An arginine in the phosphate-binding motif is the landmark of this site on a protein tyrosine phosphatase from Bifidobacterium. Nearby lie a largely nonpolar helix, the strand that begins the chain, and another helix rich in basic residues.

The target sequence is: MHILFVCTGNISRSPMAEILAPHIFNEPSLEFSSAGTHGLHDYAISWKAERLLQRNHISQMTVDAFRSRRLTAAIAAAVA

The starting design, a 94-residue minibinder, is: SKEAEKKIDEALEKAKDMKDEDPDMANAFKDVLKALKIFNSLLSLGMAEVAKELAKKGLNGTMRVESPDGDLTVDIDIVNGDFIIFFFLHDVDQ

Folding the sequences together gives this model.
Amino acid sequence: MHILFVCTGNISRSPMAEILAPHIFNEPSLEFSSAGTHGLHDYAISWKAERLLQRNHISQMTVDAFRSRRLTAAIAAAVA
Amino acid sequence: SKEAEKKIDEALEKAKDMKDEDPDMANAFKDVLKALKIFNSLLSLGMAEVAKELAKKGLNGTMRVESPDGDLTVDIDIVNGDFIIFFFLHDVDQ
Repeated sequence: MHILFVCTGNISRSPMAEILAPHIFNEPSLEFSSAGTHGLHDYAISWKAERLLQRNHISQMTVDAFRSRRLTAAIAAAVA
Repeated sequence: SKEAEKKIDEALEKAKDMKDEDPDMANAFKDVLKALKIFNSLLSLGMAEVAKELAKKGLNGTMRVESPDGDLTVDIDIVNGDFIIFFFLHDVDQ
């Protein structure tokens, strides 16, 4: 089962959801990802979102691995 | 799961503490946690299992649920024996 979180830039809300969800649900059959409707390409998560994730015990390695992307029809089709 | 519910509720309590410090970021975090709480409810109601059974019967389709505030849209797509859940986290200006 695939879950896709979408916000505007893909540097704050949807990355936090993508990163938090596997730690909250801890279900290997669930796949989480994110994209932005006007997403930046290949940006790091925003520093404010990074700080919130660290306060919620997310490792720096997990945060550093995230890269932003724009939602496309190809992305929506590929997760199917 | 009840464990996921507990984790989400604990994070929501932490979000209250930061409201005065950075209200825009506190709201963004709360929107994320609301989406995760809704997803946990869908799992608890067995919606993933229902979607799988419909997909096995060759039924394709989309179900869309929207929050009253307009800040969240959930699309559940059933396509060719697979399903995808989209959580659209909208910006809502006051």

Every structure and effect described here comes from a computed prediction of the interface, with nothing measured. Each round makes substitutions in the template, the best binder so far, and compares the result with it.

## Round 1: Phe39 and Ile84

What happens on changing Phe39 to Asp and Ile84 to Met? The design is predicted to bind far more weakly. Phe39, in the binder's second helix, rests against the target's Met1, Ile3, Phe25, Leu30 and Phe32, whereas Asp reaches only Phe25. In the third strand, Met84 keeps target Val79 but loses His2 and Ala80. A charge in a nonpolar patch is the likelier culprit, though the substitutions are not tested separately.

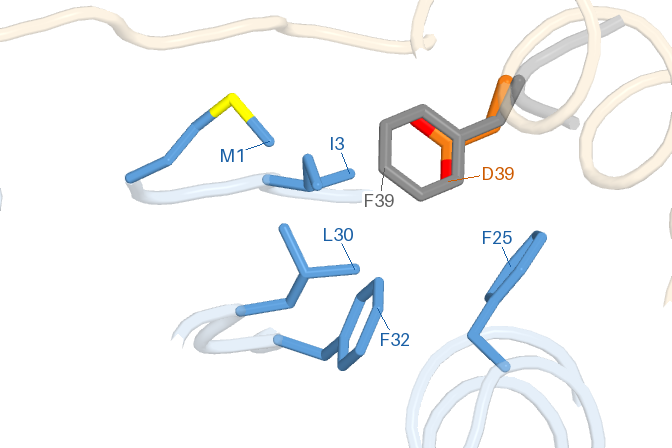
Phe39 to Asp, with the old side chain gray, the new one orange, and target Met1, Ile3, Phe25, Leu30 and Phe32 blue. These views use one predicted model apiece and draw its polar contacts as dashes; the description keeps to bonds found in a majority of the models.

## Round 2: Met25 and Asp31

How does the second helix take Met25 to Gln with Asp31 to Gly? The variant ranks about level, so the template stays. Gln retains target Lys48 and Leu52 while giving up Met16 and Ala49, and position 31 has no lasting target contact in either form.

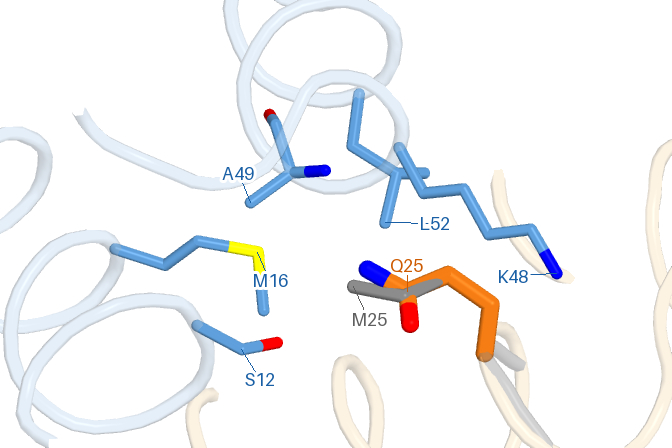
Met25 to Gln beside target Met16, Lys48, Ala49 and Leu52.

## Round 3: Leu89

What does Leu89 to Glu do in the binder's tail? It is predicted to stabilize the complex and enters the template. Leu lies against target Arg13 and makes a backbone hydrogen bond with Val6. Glu instead forms a salt bridge with Arg13 and a hydrogen bond with Thr8, plausibly because a carboxylate suits a site built for phosphate.

Other contacts shift too. Binder Asn80 and Asp82 meet target Ala80 and His2 respectively, while binder Phe39 leaves target Met1, Leu30 and Phe32.

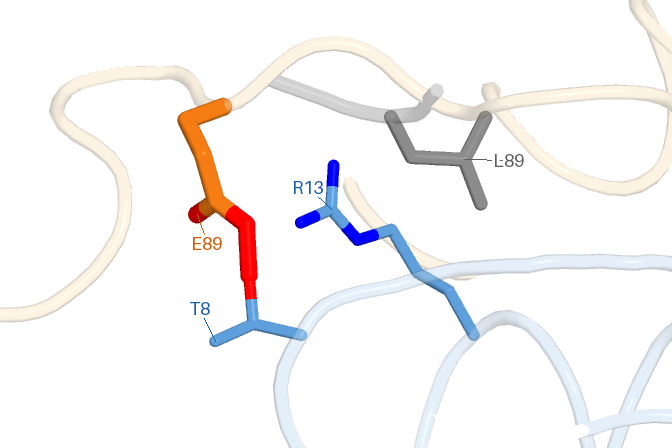
Leu89 to Glu near target Thr8 and Arg13, with the old binder overlaid on the new pose.

## Round 4: Ala48

Does Ala48 to Thr, in the third helix, make a difference? The modelled interaction is essentially unchanged, and Ala stays. Both side chains touch target Met1, and the added hydroxyl finds no hydrogen-bond partner on the target.

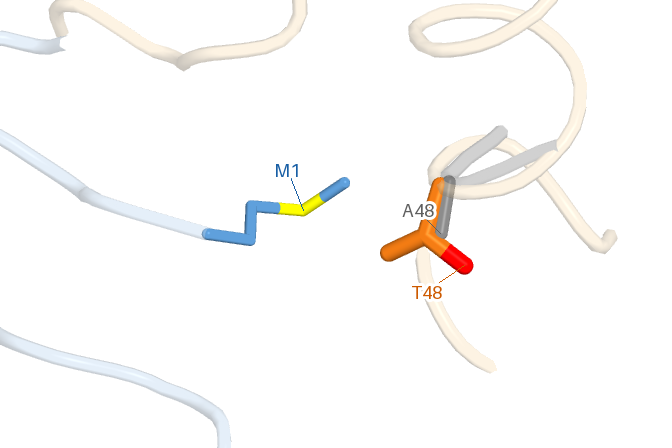
Ala48 to Thr beside target Met1.

## Round 5: Glu21

What follows from Glu21 to Gln, in the loop between the first two helices? Predicted binding is much the same, and the template keeps Glu. The neutral amide loses a salt bridge to target Arg55, suggesting that this charge pair contributes little.

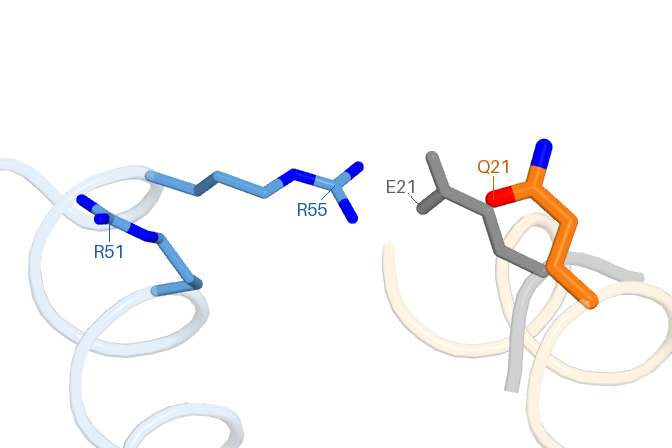
Glu21 to Gln near target Arg51 and Arg55.

## Round 6: Asp82 and His90

How do Asp82 to Asn and His90 to Ser fare together? The design ranks higher, and both are carried forward. In the third strand, Asn82 keeps Asp's hydrogen bond to the backbone of target His2 and adds one to that of Val79. An amide can donate to a backbone carbonyl where a carboxylate cannot, which may help, although the credit belongs to the pair.

In the tail, His90 and Ser90 alike only graze target Arg13. Binder Glu89 loses its bonds to target Thr8 and Arg13.

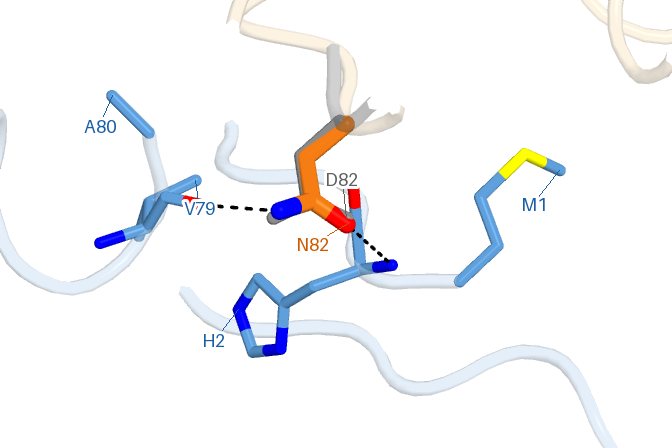
Asp82 to Asn among target Met1, His2, Val79 and Ala80.

## Round 7: Phe29 and Ile85

What comes of Phe29 to Ile with Ile85 to Glu? The modelled interaction gets much weaker, and neither is kept. From the second helix, Phe29 spans target Leu20, Leu52 and Asn56, but the smaller Ile reaches only Leu52. In the third strand, Glu85 preserves the backbone hydrogen bonds to target Leu4 and Val6, yet loses Ile3 and sets a charge against Phe5. Lost packing, a buried charge or both could be responsible.

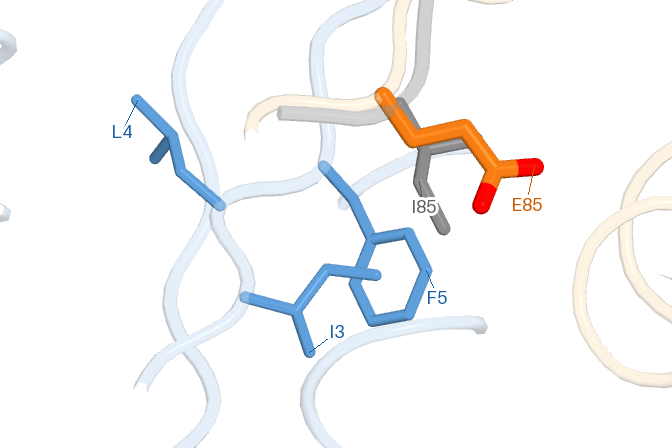
Ile85 to Glu against target Ile3, Leu4 and Phe5.

## Round 8: Leu43 and Asn80

What is the effect of Leu43 to Trp with Asn80 to Ile? The pair is predicted to destabilize the complex and is dropped. In the second helix, Trp settles onto target Met1 and Leu30, which Leu only brushes. In the loop before the third strand, Ile still touches target Ala80 but loses Asn's hydrogen bond to its backbone. That loss may outweigh the added packing, or the bulky ring may carry its own cost.

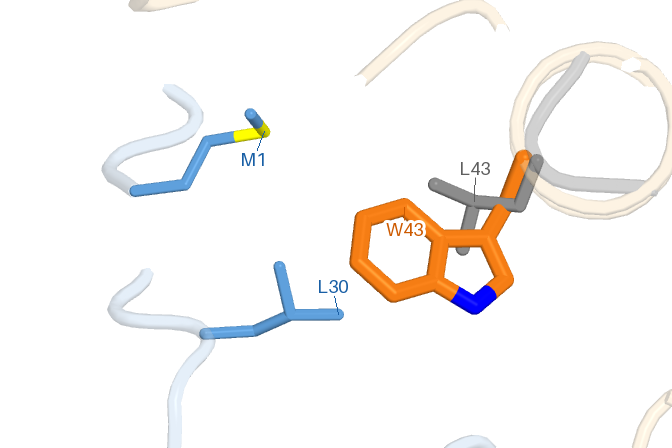
Leu43 to Trp beside target Met1 and Leu30.

## Round 9: Leu36

How does Leu36 to Val, in the second helix, compare? It ranks about the same, so Leu remains. The shorter side chain keeps target Phe25 and trades Phe5 and Ala21 for Ile24, one nonpolar contact apparently making up for others.

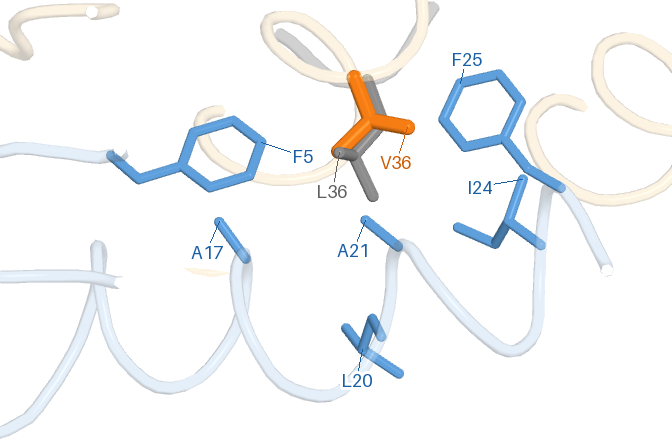
Leu36 to Val among target Phe5, Ala21, Ile24 and Phe25.

## Round 10: Leu36 again

And what of Leu36 to Ile? Again the modelled interaction holds steady and the template stands. Ile keeps target Ala21 and Phe25 and swaps Phe5 for Ile24. This patch seems to accept several aliphatic shapes.

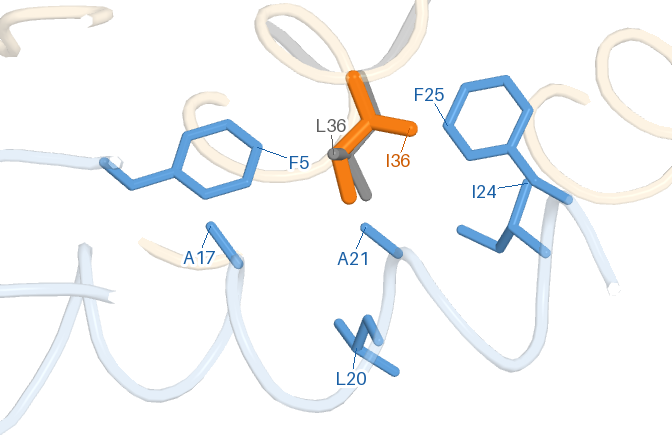
Leu36 to Ile among target Phe5, Ala21, Ile24 and Phe25.

## Round 11: Glu89

What does Glu89 to Asn do to the tail? The design is predicted to bind about as tightly, and Glu stays. In this template Glu only skims target Thr8, Arg13 and His38, and Asn skims Arg13, so there is probably little to lose.

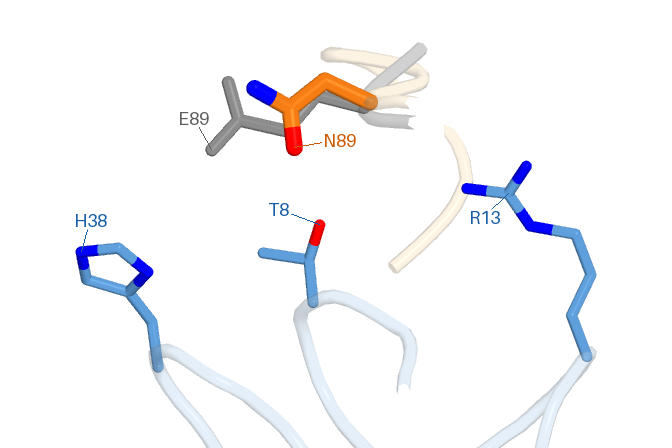
Glu89 to Asn near target Thr8, Arg13 and His38.

## Round 12: Ala26

Does Ala26 to Val, early in the second helix, make a difference? The variant is predicted to bind more tightly and becomes the template. Ala makes no lasting target contact, whereas Val reaches target Leu52, probably filling out the nonpolar cluster that binder Met25 and Phe29 form there.

Nearby, binder Glu21 replaces Met18 against that leucine. Binder Asp20 gains a salt bridge to target Arg55, and binder Met25 meets target Ser12.

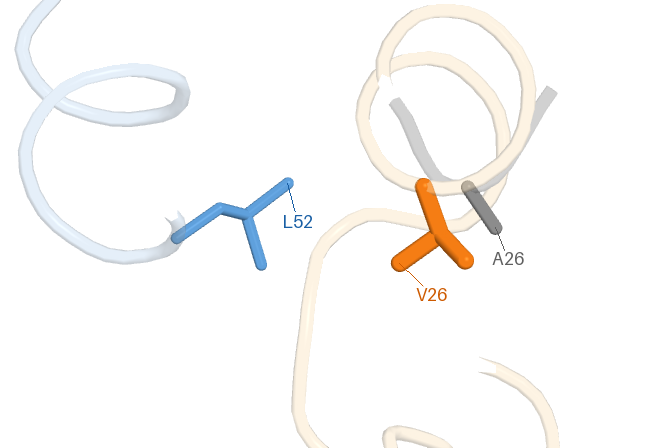
Ala26 to Val beside target Leu52.

## Round 13: Asp93

What follows from Asp93 to Ser in the tail? The ranking hardly moves, and Asp is retained. Asp lies against target Arg13 and forms a salt bridge with it, while Ser makes only glancing contact. This charge pair also appears dispensable.

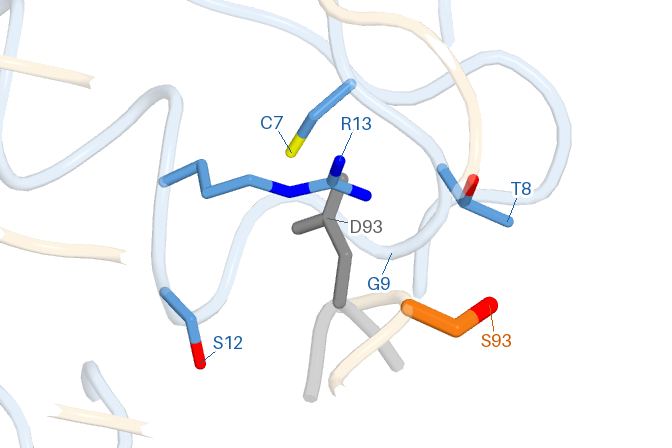
Asp93 to Ser near target Thr8, Ser12 and Arg13.

## Round 14: Ile84

How does the third strand take Ile84 to Ala? The complex is predicted to be about as stable, and the template keeps Ile. Ile rests on target Leu4, which Ala scarcely reaches, so this side-chain contact seems to add little.

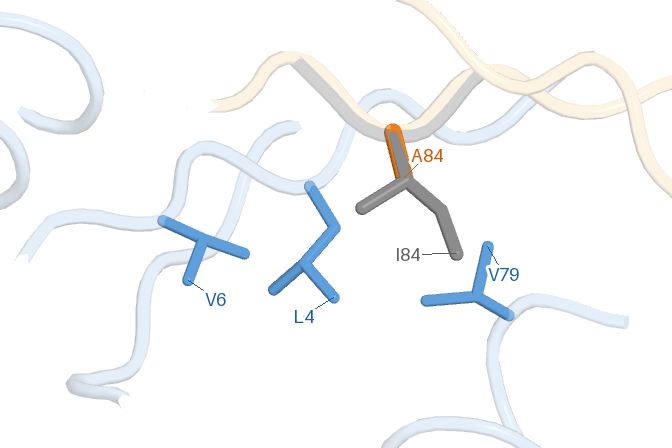
Ile84 to Ala beside target Leu4, Val6 and Val79.

## Round 15: Gln94

What about Gln94 to Met at the binder's C-terminus? It ranks alongside the template and is not adopted. The backbone hydrogen bond to target Gly9 persists and another forms with Asn10, but neither involves the side chain.

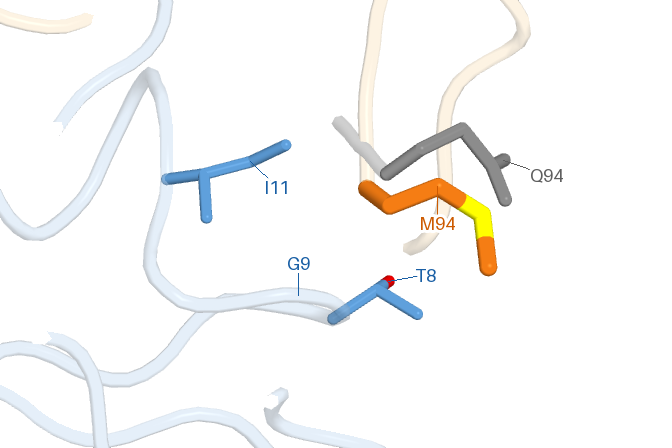
Gln94 to Met near target Thr8, Gly9 and Ile11.

## Round 16: Ala28 and Asp93

What comes of Ala28 to Met with Asp93 to Glu? The modelled interaction is about as strong as before, and neither is kept. In the second helix, Met touches target Arg13 as Ala does. In the tail, Glu loses Asp's salt bridge and only brushes target Thr8 and Arg13, while binder Gln94 gains a hydrogen bond to target Ser12.

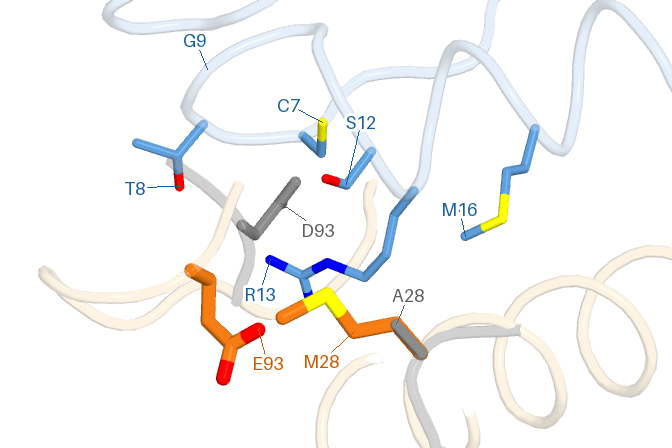
Asp93 to Glu and Ala28 to Met around target Thr8, Ser12, Arg13 and Met16.

## Round 17: Glu89 again

How does the tail respond to Glu89 to Pro? Predicted binding is little changed, so Glu remains. Here Glu lies against target Thr8, whereas Pro just grazes Arg13. Binder Asp93 picks up a hydrogen bond to target Thr8, perhaps compensating.

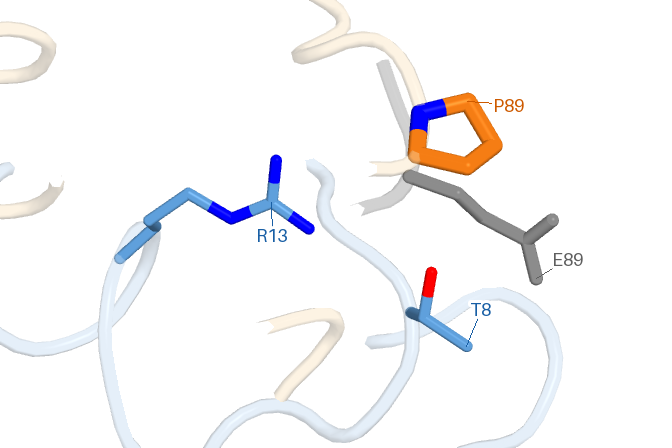
Glu89 to Pro near target Thr8 and Arg13.

## What the predictions favor

The best design is the template from round 12, which ranks far higher than the start and has a confidently predicted interface. It carries Ala26 to Val, Asp82 to Asn, Leu89 to Glu and His90 to Ser.

Its sequence is: SKEAEKKIDEALEKAKDMKDEDPDMVNAFKDVLKALKIFNSLLSLGMAEVAKELAKKGLNGTMRVESPDGDLTVDIDIVNGNFIIFFFESDVDQ

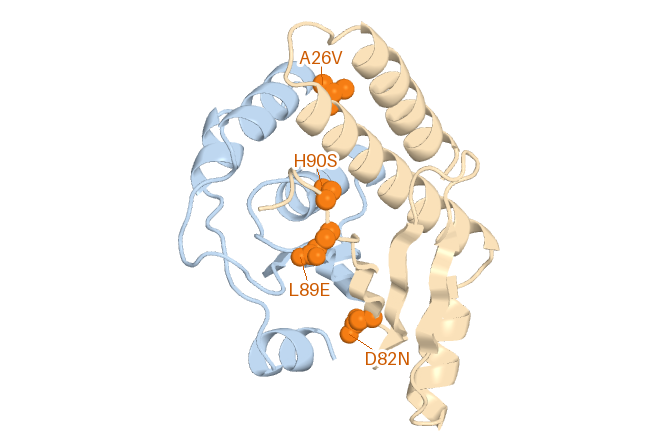
The whole final complex, with the target pale blue, the binder pale orange and side chains that differ from the start as orange spheres.

The predictions favor a nonpolar face on the binder's second helix: Phe39 against target Ile3 and Phe25, Phe29 across target Leu20 and Leu52, and Val26 on that same Leu52. At binder position 36, Leu, Ile and Val serve about equally.

They also favor a binder strand paired with the target's first strand, with nonpolar Ile85 over target Ile3 and Phe5. Just before it, binder Asn80 and Asn82 offer amides to the target's backbone. The evidence for these residues, and for both phenylalanines, comes from paired substitutions.

Near target Arg13, Glu is preferred to Leu at binder position 89, though later templates accept Asn or Pro. Salt bridges from binder positions 21 and 93 can each be lost with little predicted effect. The changes to avoid are those common to the largest predicted losses: removing an aromatic ring from the interface and putting an acid against the target's nonpolar surface.